# Substitutions in a nanobody designed against a BolA family regulator

The target was a BolA family transcriptional regulator from Bdellovibrionales.

Target sequence: MTIRESLQDKLTRHFAPVHLEIENESHMHATGPRAETHFRLVLVSPAFEGVGRVDRQRRVMALFDEERARGLHALTLRVLTPAEWEAVKDDFEMVSPACRGGSKHDKRK

Starting nanobody, numbered sequentially along the chain: QLQLVETGGGLVKPGGSLRLSCVVSGFTVSDGAMAWVRQAPGKELEWVSTIYPALGTANYEDSVRGRFTISTDNAKNTLYLQMSSLKPEDTAVYYCARRTLGPIIDRGRYDPWGQGTQVTVSS

In silico complex, binder last:
Amino acid sequence: MTIRESLQDKLTRHFAPVHLEIENESHMHATGPRAETHFRLVLVSPAFEGVGRVDRQRRVMALFDEERARGLHALTLRVLTPAEWEAVKDDFEMVSPACRGGSKHDKRK
Amino acid sequence: QLQLVETGGGLVKPGGSLRLSCVVSGFTVSDGAMAWVRQAPGKELEWVSTIYPALGTANYEDSVRGRFTISTDNAKNTLYLQMSSLKPEDTAVYYCARRTLGPIIDRGRYDPWGQGTQVTVSS
């Protein structure tokens, strides 16, 4: 099981997200082509309703001691409720530049 | 083998109470989100409640909020649904399930599932 697969399994089991993005960003840190050291996460779940934003970060990060022992170095987290996600997703890019460039299937402006 | 066994259903008058139990084996009840869902005769499955052990919180469908309480007993590896102020519209087969990510939106998949326990609320 890769680190990415382990992150997805744990996040799915613990938070039942309505939206989940897991992006391997290790290539941005001069690591090998198959490195799994740096990830960006967007985690949207009703589980976080009534949970303070600092506590969300701490509770999510607490799940990954095994992955850290296997080489996970850094996670960048956005942990939102569905209402928070709907309120902000149109206002800024939440994903890497590659996702921004994904409009090639549509007309470029 | 992963198993969930629901018990505690029955016939109850409006305004009554029941406690449903779901004994889990093959995994730990606190090792992920657990849910109750129900299906009334001729209706689609309806989500009732989810408990999130990693957060220590629970969510409820609006029509049961304040009447139903989801909880776990880790020592017995059991999920509970305490139901109070029962109404005829609560009549359904109730299932416990482990929540998983659905492929797209809103509904996580539930796997594994229990066999269900019948709750009938009638005068």

Every structure and change in binding described here came from a computational prediction, and none was observed experimentally.

## 1. L55Y

The first candidate put tyrosine in place of L55, a residue in the binder's CDR2 loop that rested against target F15, A47, F48 and R59. Computed binding went down sharply, and the starting design remained the reference.

No reliable bound pose emerged. Leucine probably suited this largely nonpolar patch in both shape and chemistry, whereas tyrosine brought a rigid ring with a polar tip.

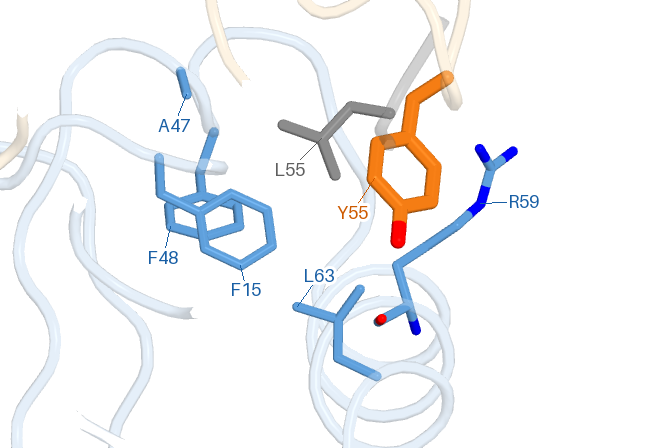
L55Y laid onto the earlier pose, with the old side chain gray, the new one orange, and target F15, A47, F48 and R59 blue. Each close-up shows one of several predicted models, with close polar atoms joined by dashes; some don't hold up in repeat predictions, and the text doesn't count them.

## 2. A54Y

Next door in CDR2, the small A54 touched target H14 and F15. Replacing it with tyrosine gave a large predicted gain, and this candidate became the reference.

Y54 kept those contacts and reached target R59 and L63. Its hydroxyl hydrogen-bonded to the backbone of target R59, while its own backbone bonded to that arginine's side chain. Elsewhere, binder N59 gained packing against target P46 and a hydrogen bond to target E49. The ring likely covered helix surface that alanine could not reach, with the hydroxyl anchoring it.

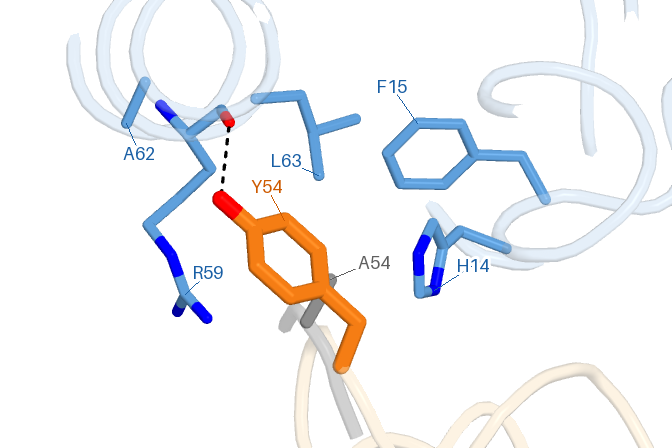
A54Y beside target H14, F15, R59, A62 and L63.

## 3. N59S/L101G

Binder N59 lay against target P46 and hydrogen-bonded to its backbone and to target E49, while L101 in CDR3 now only grazed target T12. With both shortened, the modelled interaction got stronger, and the pair was carried into the reference.

S59 scarcely reached target P46 and E49, and G101 only brushed target A16 and P17. The contacts did not explain the gain, and neither substitution could be credited alone.

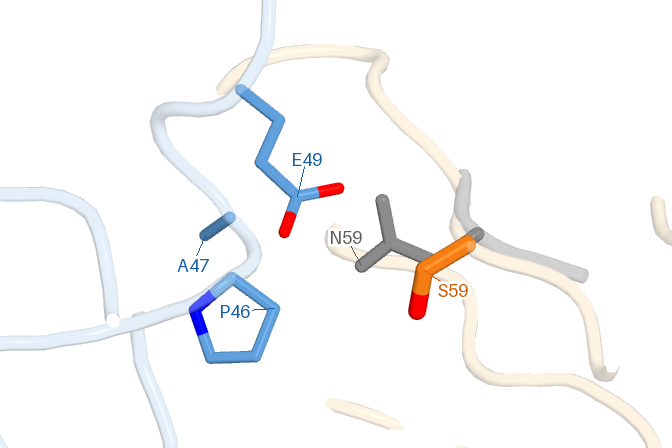
N59S near target P46, A47 and E49.

## 4. L55Q

This candidate exchanged binder L55, still seated against target F15, A47, F48 and R59, for glutamine. The predicted loss was large, and leucine stayed.

The nanobody could not be placed with confidence. Glutamine is close to leucine in size, so polarity was the likelier problem: an amide buried against phenylalanines gives up its hydrogen bonds to water for little in return.

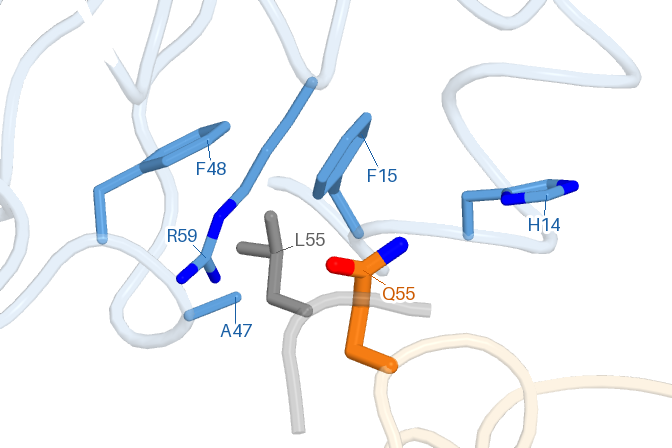
L55Q among target H14, F15, A47, F48 and R59.

## 5. G32A/Y54E

Alanine replaced G32 in CDR1, which skimmed target R13 and H14. Glutamate replaced binder Y54, which contacted target H14, F15, R59 and L63. Computed binding went down, and neither substitution was kept.

E54 still touched target F15 and L63 but lost H14 and R59. Binder A32 and R99 settled against target R13, the backbone of binder G102 bonded to target T12, and binder I104 met target P17. Losing the tyrosine plausibly outweighed these additions, although the pair did not isolate its effect.

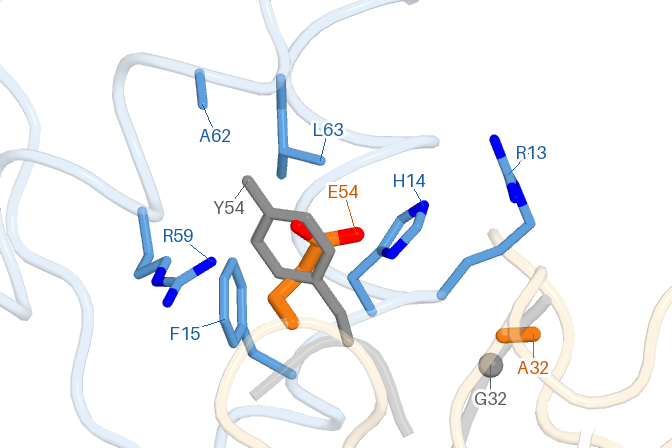
G32A/Y54E with target R13, H14, F15, R59 and L63.

## 6. Y52H/G102K

In CDR2, Y52 lay across target F15, P46 and A47. In CDR3, G102 shared a backbone-to-backbone hydrogen bond with target P17. Changing them to histidine and lysine made the modelled interaction much weaker, so the reference stood.

There was no dependable pose to inspect. Histidine offers less nonpolar surface than tyrosine, and lysine cannot easily adopt every backbone conformation open to glycine, so either could have been responsible.

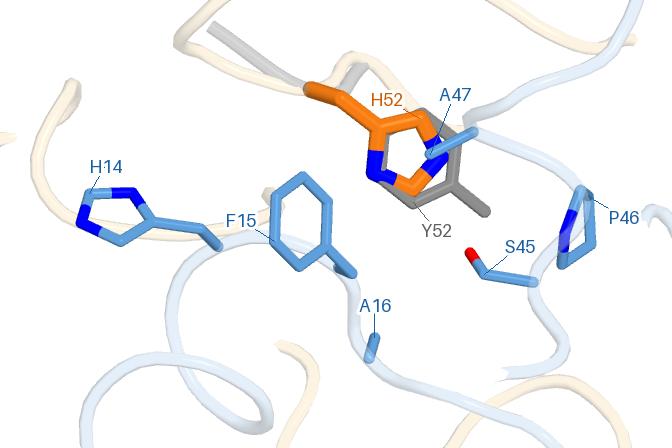
Y52H overlaid on the earlier pose, near target F15, A16, P46 and A47.

## 7. G32E/S59W

Binder G32 made only glancing contact with target R13 and H14, as did binder S59 with target P46 and E49. Introducing glutamate and tryptophan, respectively, brought a large predicted loss, and both were dropped.

The bound arrangement was uncertain. Tryptophan may have crowded the target around P46, or glutamate may have disturbed CDR1. A nearby arginine on the target did not guarantee a benefit from added negative charge.

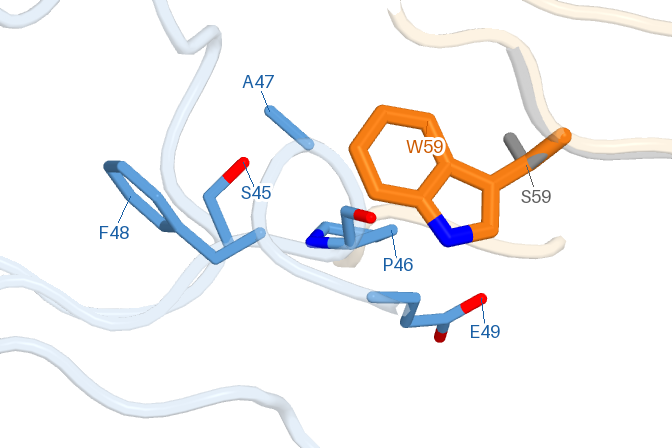
S59W laid onto the earlier pose, beside target P46, A47, F48 and E49.

## 8. R99M

Methionine replaced R99 in CDR3, which leaned on target A16. Computed binding stayed about level, and the reference kept its arginine.

M99 leaned on the same alanine. Its nonpolar chain could probably stand in for arginine's hydrocarbon stem, suggesting that the positive charge contributed little here.

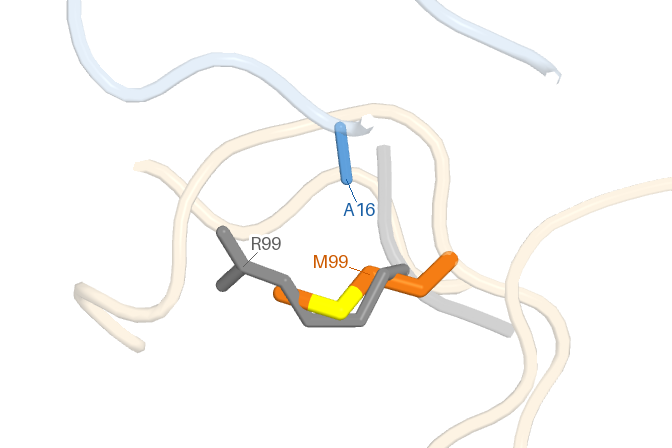
R99M next to target A16.

## 9. L55W

Tryptophan was tried at binder L55, in the patch formed by target F15, A47, F48 and R59. The modelled interaction got far weaker, and the substitution was discarded.

No trustworthy pose was found. Together with the tyrosine and glutamine results, this suggested a site that needed a side chain both nonpolar and compact. Extra hydrophobic surface is useful only where there is room for it.

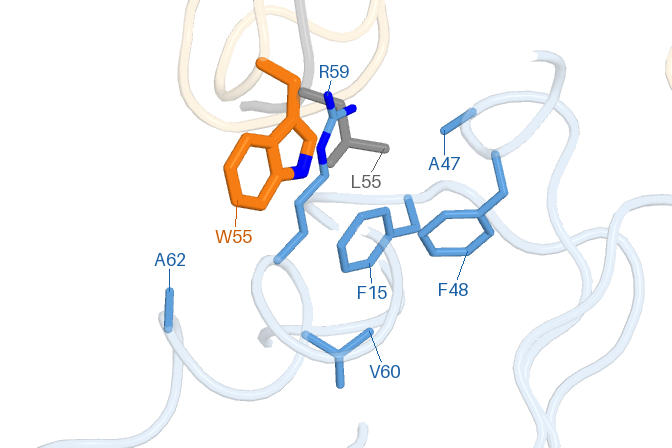
L55W with target F15, A47, F48, R59, V60 and A62.

## 10. Y52E/Y54E

Binder Y52 covered target F15, P46 and A47, and binder Y54 spanned target H14, F15, R59 and L63. When both became glutamate, computed binding went down steeply. The reference was unchanged.

The prediction yielded no convincing complex. Removing the rings around target F15 probably sacrificed packing while placing like charges close together on a mostly nonpolar surface.

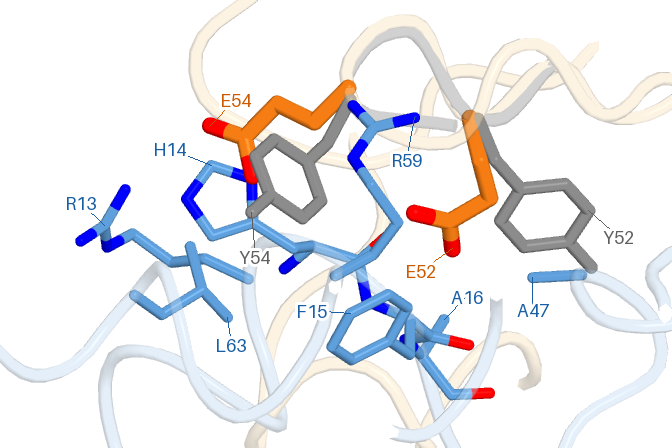
Y52E/Y54E superimposed on the earlier pose, with target H14, F15, A47, R59 and L63.

## 11. Y54F/G101A

This candidate removed the hydroxyl through which binder Y54 bonded to the backbone of target R59. It also added a methyl group to binder G101, which lightly touched target A16 and P17. A large predicted loss followed, and neither change was retained.

F54 preserved the ring contacts with target H14, F15, R59 and L63, but the hydrogen bonding to R59 disappeared. A101 only grazed target D9 and T12. The missing hydroxyl was a plausible cause, though alanine might also have altered the shape of CDR3.

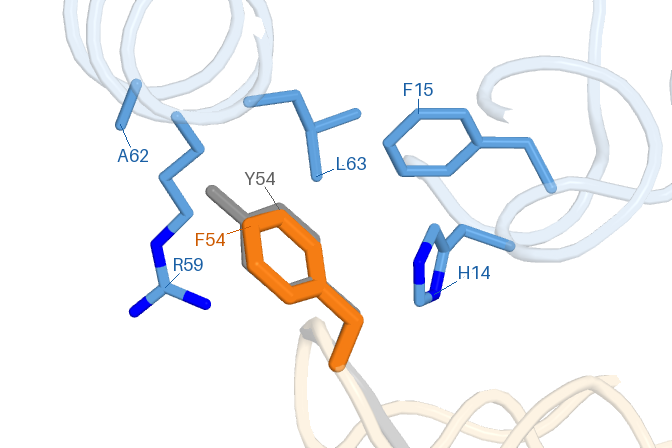
Y54F against target H14, F15, R59, A62 and L63.

## 12. D31Q

Glutamine replaced D31 in CDR1, which had only marginal contact with target R13 and H14 in the reference. Computed binding went far down, so aspartate stayed.

No pose could be assigned reliably, and the old contacts were too slight to explain the loss. Aspartate may have supported the loop's shape or provided a longer-range attraction to target R13.

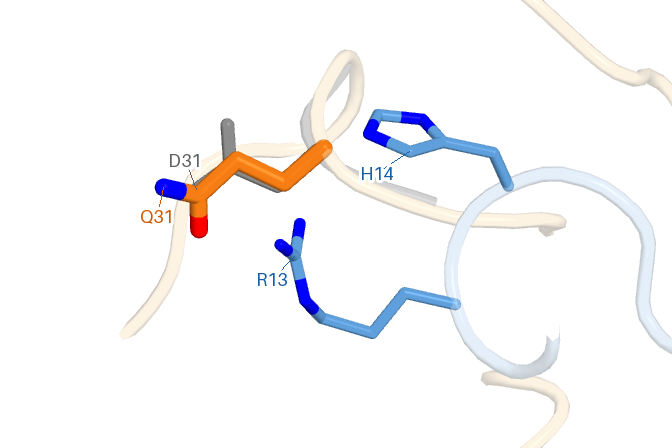
D31Q placed on the earlier pose, near target R13 and H14.

## 13. Y54W/S59A

Tryptophan replaced binder Y54, which sat against target H14, F15, R59 and L63. Alanine replaced binder S59, at the fringe of target P46 and E49. The modelled interaction weakened greatly, and the pair was set aside.

Without a credible pose, the cause remained open. Tryptophan seemed the likelier source, since it is bulkier than tyrosine and lacks its hydroxyl, but the alanine was not tested separately.

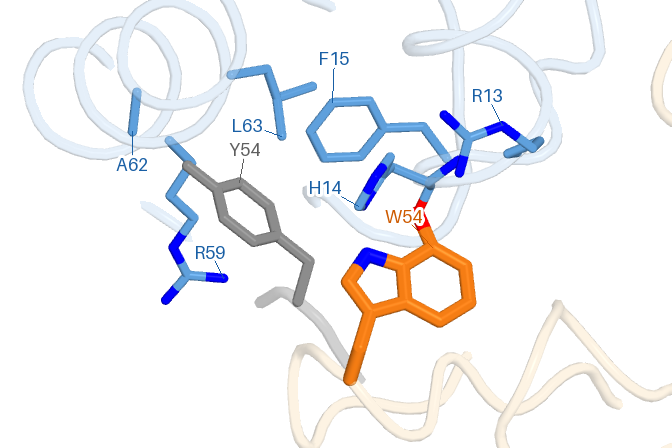
Y54W amid target R13, H14, F15, R59 and L63.

## 14. G32Y/S59N

Binder G32, barely within reach of target R13 and H14, became tyrosine. Binder S59, just brushing target P46 and E49, returned to asparagine. Computed binding went up, making this candidate the reference.

Y32 lay against target R13. N59 recovered its packing on target P46 and its hydrogen bonds to the P46 backbone and to target E49. A ring can lie along an arginine side chain, and asparagine reaches polar partners that serine cannot, so either substitution or both could have helped.

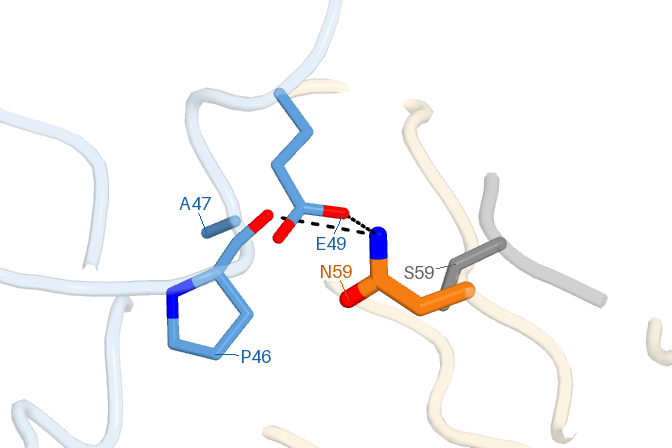
S59N alongside target P46, A47 and E49.

## 15. Y54I

Isoleucine took the place of binder Y54, whose ring met target H14, F15, R59 and L63. The result was a predicted loss, and tyrosine was retained.

I54 still touched target H14, F15 and L63, and its backbone still bonded to target R59. However, it neither packed against that arginine nor bonded to its backbone. Binder R99 also lost a hydrogen bond that it made in the reference to the backbone of target A16. Hydrophobicity apparently could not replace tyrosine's reach and polar tip.

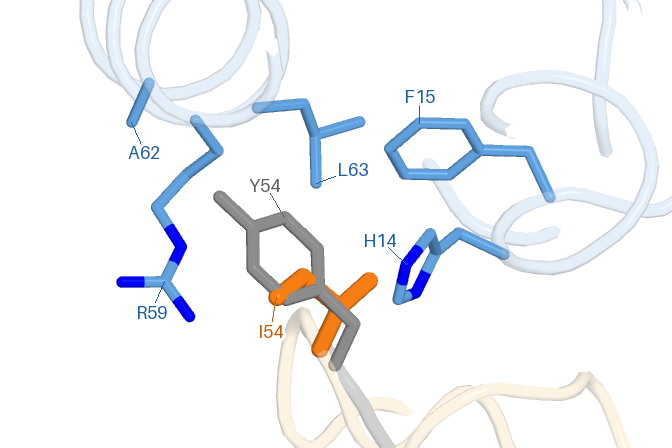
Y54I facing target H14, F15, R59, A62 and L63.

## 16. I104L

I104 in CDR3 had no persistent contact with the target. Swapping it for leucine left the modelled interaction essentially unchanged, and the reference stayed as it was.

L104 found no steady partner either. Moving a branch point probably mattered little on a side chain that was not engaged in the interface.

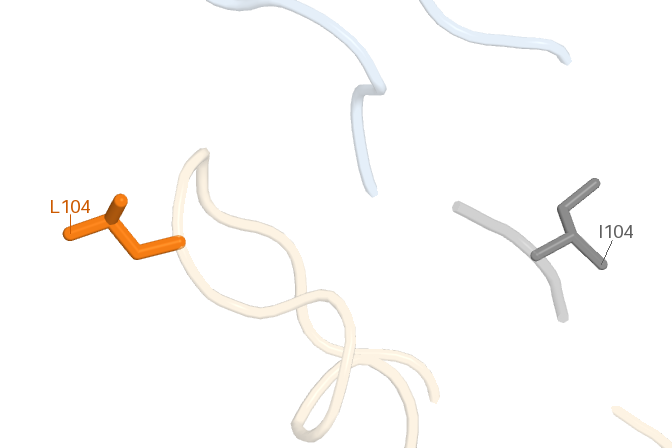
I104L with the old binder laid onto the new pose and no target residue close enough to draw.

## 17. Y54F

Phenylalanine was now tried alone at binder Y54, which contacted target H14, F15, R59 and L63 and hydrogen-bonded with R59. Computed binding went down, and the reference kept tyrosine.

F54 touched the same residues but lost the hydrogen bonding. Because only the hydroxyl had been removed, this was the clearest evidence that it contributed. The loss was milder than with Y54F/G101A, hinting that alanine had carried its own cost, although the references differed.

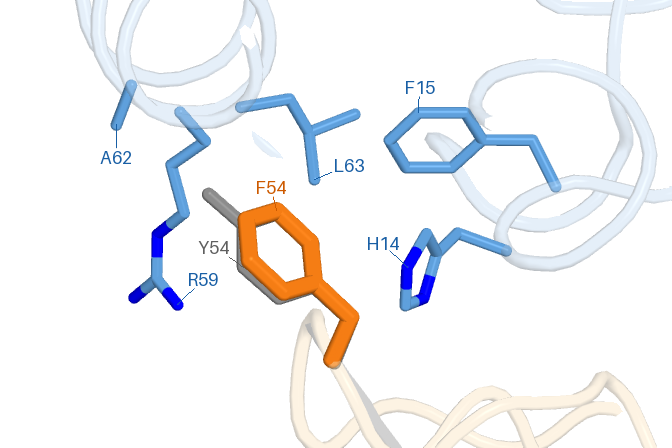
Y54F surrounded by target H14, F15, R59, A62 and L63.

## 18. Y52F/Y54S

Binder Y52, resting on target F15, P46 and A47, became phenylalanine. Binder Y54, reaching across target H14, F15, R59 and L63, became serine. The predicted loss was large, and neither was adopted.

F52 held on to target F15 and A47 but not P46. S54 touched and hydrogen-bonded to target H14 and kept its backbone bond to target R59, but no longer packed against F15, R59 or L63. Binder R99 lost its bond to the backbone of target A16. The new polar contact probably could not repay the lost packing, though each substitution's share was unknown.

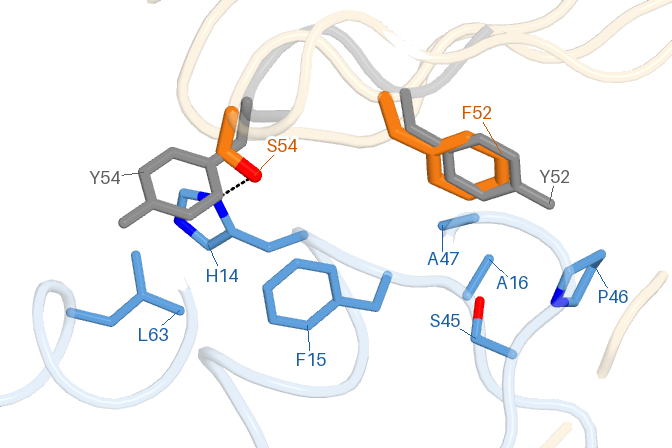
Y52F/Y54S with target H14, F15, P46, A47 and L63.

## 19. R99N

Asparagine replaced binder R99, which touched target A16 and hydrogen-bonded to its backbone. There was no clear predicted gain or loss, and the reference was retained.

N99 touched target A16 without the hydrogen bond. Binder R109 bonded to that backbone instead, and binder I104 settled against target V18. As with methionine, arginine appeared dispensable, here perhaps because other CDR3 residues compensated.

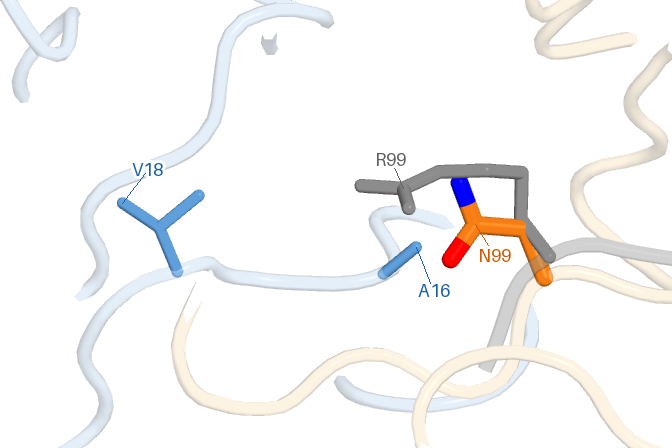
R99N near target A16 and V18.

## What the predictions favored

Candidate 14 was the best design overall. It differed from the start by G32Y/A54Y/L101G, had far stronger computed binding, and formed a confidently predicted interface.

Final sequence: QLQLVETGGGLVKPGGSLRLSCVVSGFTVSDYAMAWVRQAPGKELEWVSTIYPYLGTANYEDSVRGRFTISTDNAKNTLYLQMSSLKPEDTAVYYCARRTGGPIIDRGRYDPWGQGTQVTVSS

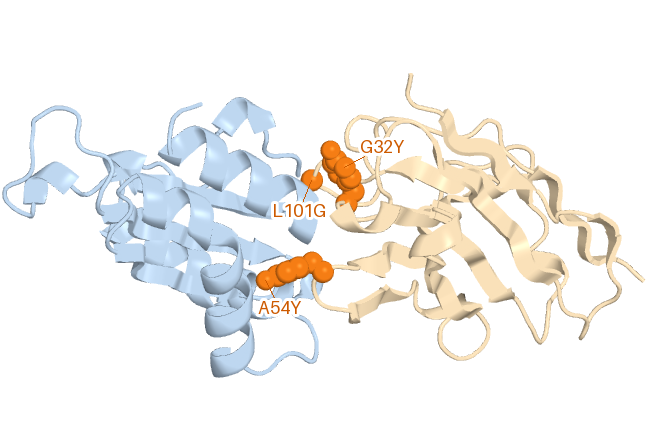
The whole final complex, with the target pale blue, the binder pale orange and the side chains that differ from the start as orange spheres.

The predictions favored a binder whose CDR2 fitted closely around target F15. At binder position 54, they preferred tyrosine, with a ring spanning target H14, F15, R59 and L63 and a hydroxyl bonded to the R59 backbone. At position 55, they preferred compact, nonpolar leucine against target F15, A47, F48 and R59. Binder Y52 completed the cluster, although it was only ever replaced alongside another residue.

Around this core, binder T57 bonded to the backbone of target A47, and the backbones of binder A33 and G102 paired with those of target R13 and P17. Binder Y32 against target R13 and binder N59 beside target P46 and E49 were favored as a pair, while the contribution of binder G101 was never isolated. Binder positions 99 and 104 tolerated the substitutions tried.

The predictions argued against bulky aromatic or polar replacements for binder L55, against removing the ring or hydroxyl of binder Y54, and against putting acidic side chains into that cluster. They also favored keeping aspartate at binder position 31, where sparse contact did not mean that the residue was free to change.